The target is a thioesterase domain-containing protein.

Target sequence: MSSPKFSQAAEQLMQLRGLGPLAEKMGIQILELSAERAVATMPVEGNTQPLGVLHGGAHVVLGESLGSFAANVWAHPDKFAVGIEVNASHSKSVTSGTVTAVCTALNLGKTLATHEIVISDESGRRLSTVRITNFLKEKKS

Starting nanobody, numbered sequentially along the chain: QVQLVESGGGLVQAEGSLRLSCLVSGDIVFRGSMGWYRQAPGKQREFVARIESDGIIDYADSVRGRFTISKDNSKKTLYLQMGSLQPEDTAVYYCRLHFFIEYWGQGTQVTVSS

All structures and outcomes here were computed, and none was measured by experiment.

Incorporating G32F, S53H and F100W was predicted to reduce affinity sharply. In the starting binder, F100 of CDR3 lay against target M14, G18, L19, I30 and F69, and formed a backbone hydrogen bond with I30. In CDR2, S53 hydrogen-bonded to target E24, which G32 of CDR1 only grazed. All three replacements added bulk and may have crowded the interface, but the variant could not be placed reliably on the target.

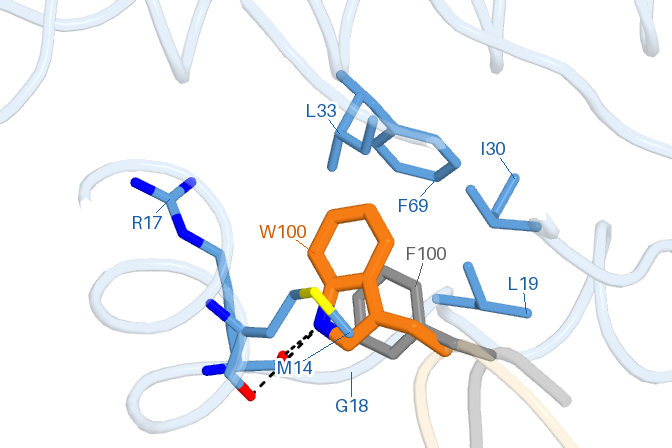
F100W near target M14, L19, I30 and F69, with the old side chain gray, the new one orange and target residues blue. Only one of the repeated predictions is pictured each time, with dashes for its possible hydrogen bonds; the description keeps to bonds found in a majority of the models.

Against the starting design, V29Q, S53M and D54Y were predicted to leave a much poorer binder. Binder V29, in CDR1, had brushed target Q15, and D54, in CDR2, had rested against target P21. Methionine could not supply the hydroxyl that S53 offered to target E24. No dependable complex emerged to show the new contacts.

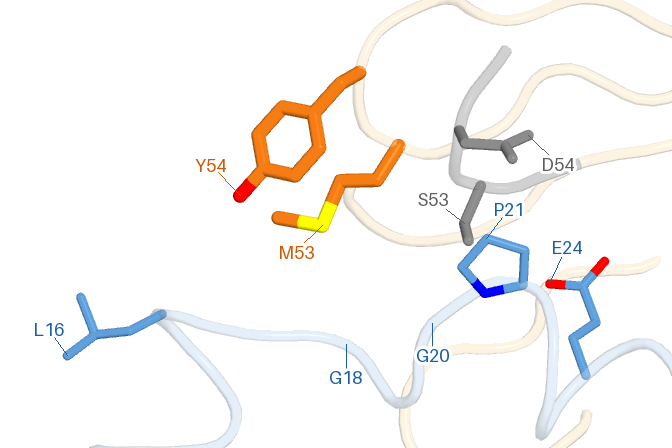
S53M and D54Y beside target G20, P21 and E24.

The combination V29G, M34V and I101V greatly impaired predicted binding. Binder I101, in CDR3, had touched target F6, whereas M34, in CDR1, had no consistent contact. Each mutation shortened a side chain, and glycine may also have loosened CDR1, but the variant's position was too uncertain to reveal a cause.

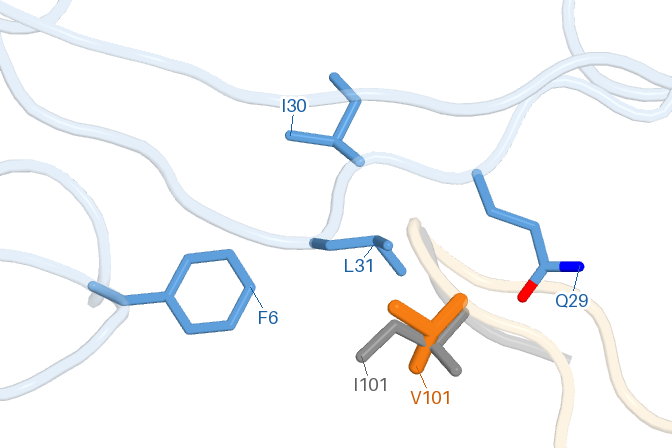
I101V with target F6, Q29, I30 and L31.

With S33N and S53L, the prediction was, in short, far worse. Both binder serines had met target E24, S33 from CDR1 by close contact and S53 by a hydrogen bond. Larger residues may not have fitted around this glutamate, although no credible binding arrangement was found to confirm it.

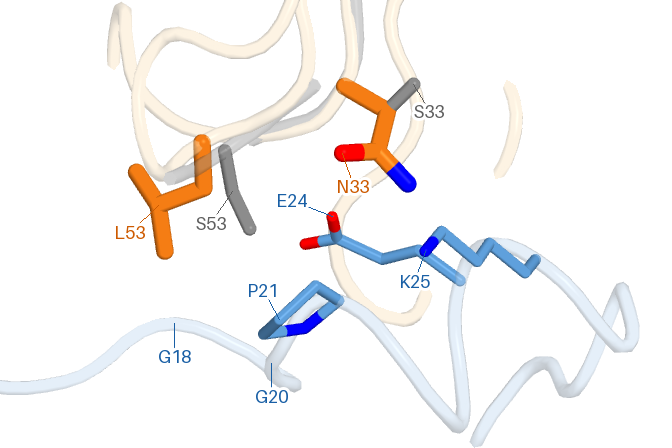
S53L and S33N near target P21, E24 and K25, with the variant laid onto the earlier design's pose.

Against the target, the form carrying R31T, F99W and I101V performed better in the model than the starting design. In CDR1, R31 had hydrogen-bonded to the backbone of target Q15 and lain beside R17; threonine only skimmed R17 and G18, but removed a positive charge next to a target arginine. In CDR3, F99 had covered target G18, whereas tryptophan reached M14 and hydrogen-bonded to the R17 backbone. Binder position 101 exchanged target F6 for Q29.

Binder S33 also gained a backbone hydrogen bond to target E24, while E102 kept its backbone bond to target Q29 but no longer nestled against it. No mutation could be credited alone, and all three were carried forward in the new best design so far.

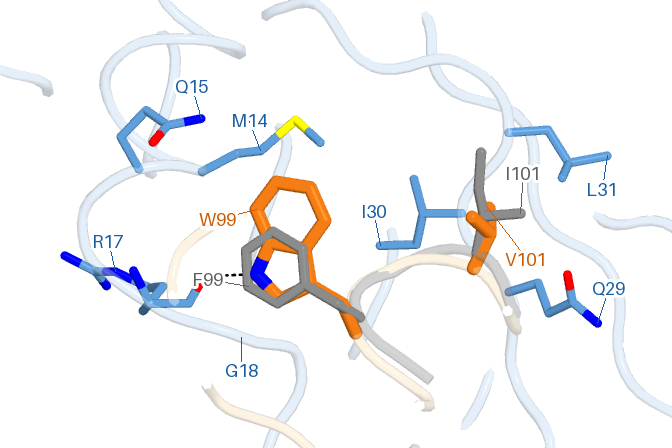
F99W and I101V with target M14, R17, G18 and Q29.

T31W, D54I and H98Y in the binder gave what was likely a far poorer binder than the best design so far. H98, in CDR3, had sat against target E24 and G27 and hydrogen-bonded to the backbone of target I28. Tyrosine kept that bond, added one to the A23 backbone and reached L19. Binder W31 leaned on target R17, but I54 lost the contact with P21.

Elsewhere, binder R96 gained a salt bridge to target E24, and W99 a backbone bond to L19. However, S53 lost its hydrogen bond to E24, and S33 traded its snug fit and backbone bond there for a different hydrogen bond. The new contacts apparently did not repay this rearrangement.

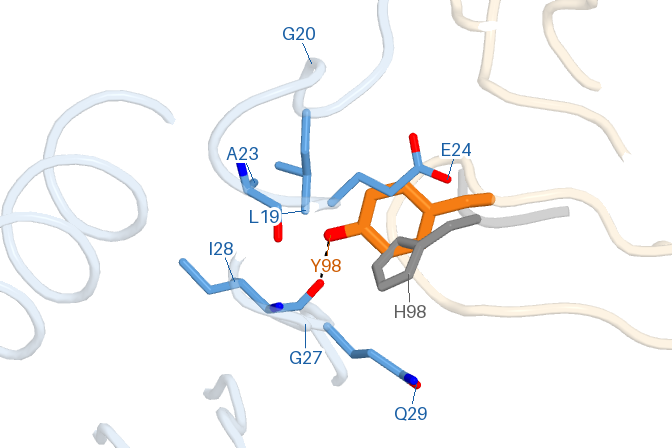
H98Y among target L19, A23, E24, G27 and I28.

Incorporating S53I, F100Y and V101T was expected to lower affinity steeply. Isoleucine removed the hydroxyl that had bonded to target E24. The other mutations introduced hydroxyls, one on the ring that had occupied the largely hydrophobic patch around target L19, I30 and F69, and one beside target Q29. Burying a polar group may have been costly, but the model settled on no clear placement.

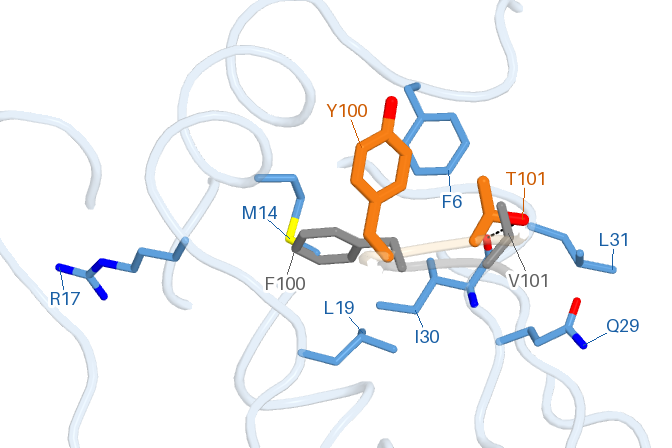
F100Y and V101T with target M14, L19, Q29 and I30.

Relative to the best design so far, I28L, D54P and H98R were predicted to weaken the binder severely. Binder I28, in CDR1, had made only glancing contact with target Q15. Proline could have distorted CDR2 near target P21, and arginine, though opposite in charge to target E24, may have been too long for the histidine's place. The complex was too uncertain to test either idea.

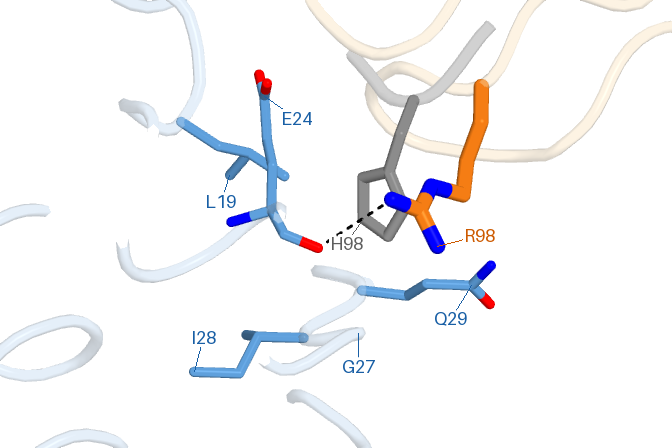
H98R near target E24, G27 and I28.

The set G32T, S53R and E102V markedly impaired computed binding. Binder G32 and S53 had both faced target E24, and E102, in CDR3, had bonded through its backbone to target Q29. An arginine near the glutamate did not rescue this variant, which had no trustworthy bound structure.

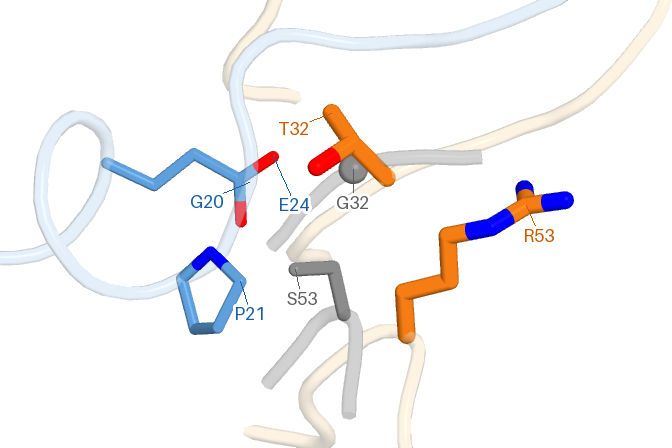
S53R and G32T near target G20, P21 and E24, with the variant laid onto the earlier design's pose.

For S33L, S53T and V101L, the computed verdict was much worse. Binder S33 and S53 had hydrogen-bonded to target E24, and V101 had adjoined Q29. Threonine retained a hydroxyl, but all three side chains grew. Crowding was plausible, though the new contacts could not be established.

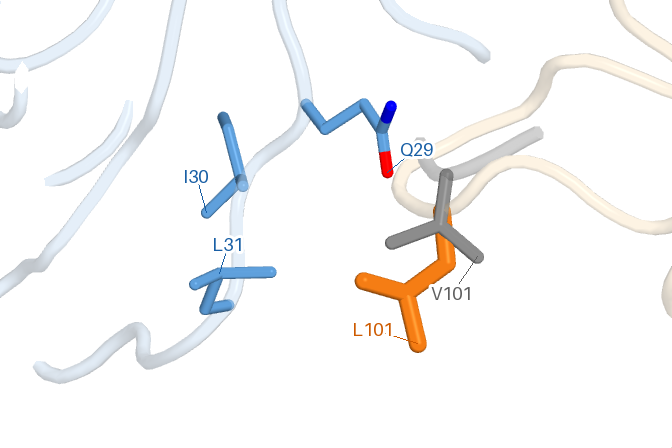
V101L beside target Q29, I30 and L31.

Against the target, the form with W99F and E102I was predicted to perform far better than the best design so far. The restored phenylalanine gave up tryptophan's hydrogen bond to the target R17 backbone but lay across M14, R17 and G18. Binder I102 preserved the backbone bond to target Q29 and also fitted closely against it. Isoleucine favors extended backbones, which may have suited pairing with this target strand.

Binder V101 now reached target L31, and V29 gained a backbone hydrogen bond with M14 and contact with R17, while F100 lost touch with R17. The two mutations could not be separated, and both were kept in the new best design so far.

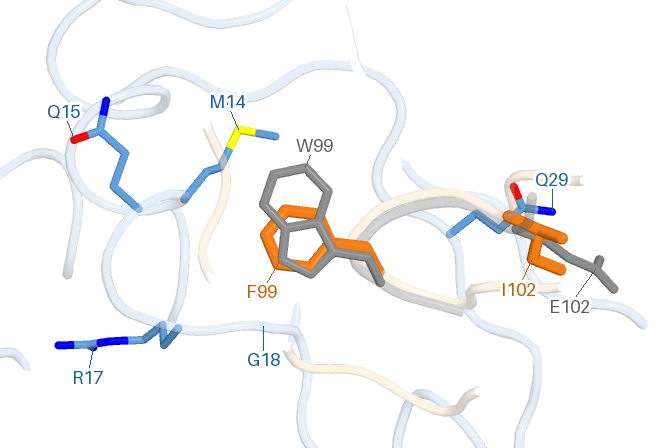
W99F and E102I with target M14, R17, G18 and Q29.

V29S, H98Y and F99W in the binder were expected to bind far less well than the best design so far. Binder V29 had been tucked against target Q15, L16 and R17, and serine offered less nonpolar surface. The other mutations enlarged the rings beside target E24 and M14. No convincing complex was obtained, and since W99 had appeared in an earlier improvement, its effect remained unclear.

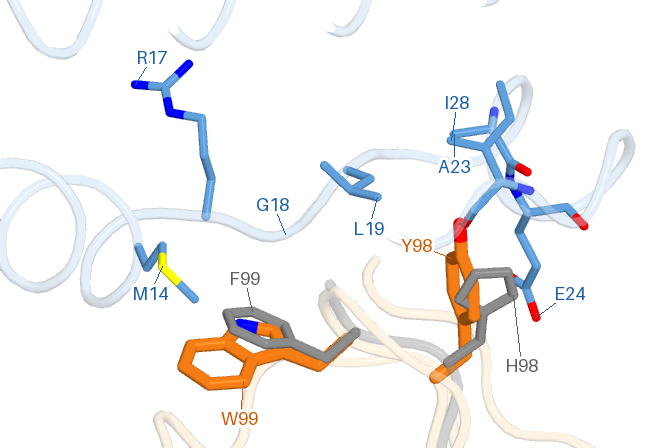
H98Y and F99W with target M14, R17, G18, E24 and I28.

Incorporating S53T and I102R was predicted to cut affinity heavily. Threonine added just a methyl group beside target E24, while arginine put a long, charged chain where isoleucine had met target Q29. With the variant's placement unresolved, either could have been responsible.

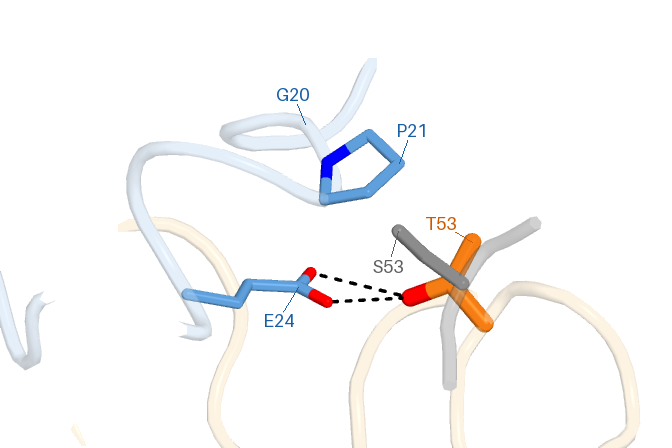
S53T beside target G20, P21 and E24.

Compared with the best design so far, I28W and G32K left a far poorer binder in the prediction. Binder I28 had lightly touched target M14 and Q15, but tryptophan found no lasting contact. Lysine, like the glycine before it, merely grazed target E24. Although binder H98 gained contact with target L19, V29 lost its backbone bond to M14 and its contacts with L16 and R17, suggesting that CDR1 had shifted.

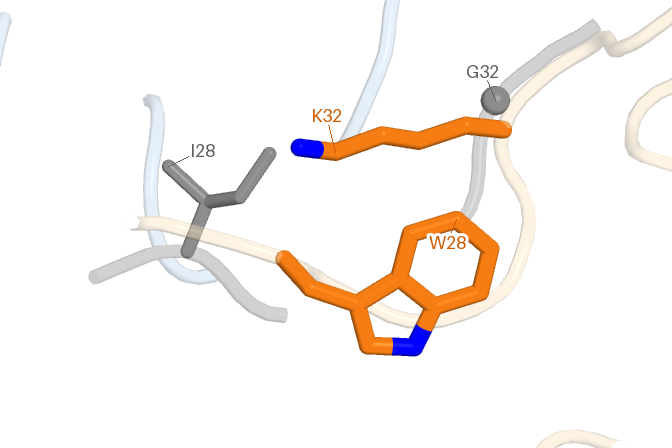
I28W and G32K, with the old binder laid onto the new pose and no target residue close enough to be drawn.

The combination V29I, F99Y and F100L strongly impaired modelled binding. Binder I29 still touched target Q15 and R17 but lost L16 and the backbone bond to M14. Y99 hydrogen-bonded to the M14 backbone but left R17. L100 kept the backbone bond to target I30 and reached F6, yet lacked the phenylalanine's close fit with I30, L33 and F69.

Binder V101 moved from target L31 to Q29, and H98 gained contact with L19 and a bond to the E24 backbone. The added hydrogen bonds seemingly could not offset a less completely filled hydrophobic patch and a weaker CDR1 attachment.

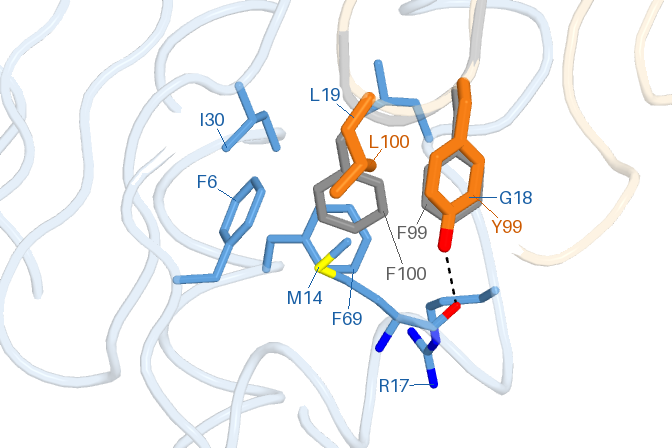
F100L and F99Y among target F6, M14, R17, L19, I30 and F69.

The best design overall differed from the start by R31T, I101V and E102I. It was predicted to bind far better, with a confidently modelled interface.

Final sequence: QVQLVESGGGLVQAEGSLRLSCLVSGDIVFTGSMGWYRQAPGKQREFVARIESDGIIDYADSVRGRFTISKDNSKKTLYLQMGSLQPEDTAVYYCRLHFFVIYWGQGTQVTVSS

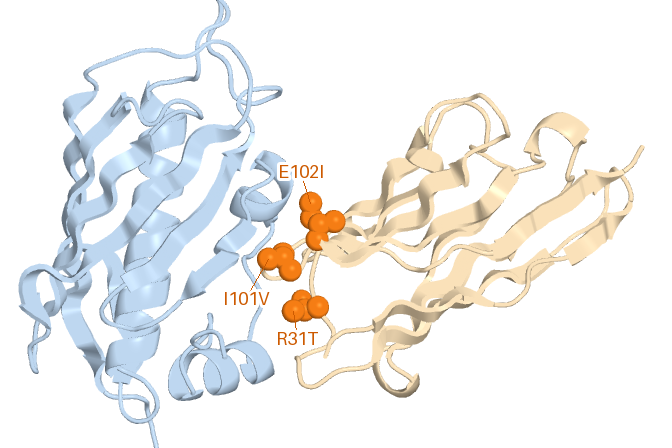
The whole final complex, with the target pale blue, the binder pale orange and the side chains that differ from the start as orange spheres.

For this target, the predictions favored an interface centered on CDR3. Binder position 100 preferred phenylalanine against target M14, L19, I30, L33 and F69, with another phenylalanine at 99 covering M14, R17 and G18. Branched hydrophobic residues, V101 and I102, suited the target strand at L31 and Q29, with backbone hydrogen bonds from binder 100 and 102 securing it. Around target E24, the predictions favored the binder's compact, polar S33, S53 and H98, with D54 beside P21. In CDR1, binder V29 held the target stretch from M14 to R17, and threonine sufficed at 31.

The predictions argued against added bulk at binder positions 32, 33, 53 and 98, against replacing V29 or F100, and against accepting new hydrogen bonds at the expense of close nonpolar contact. Because every mutation was tested alongside others, these preferences remained inferences from combinations.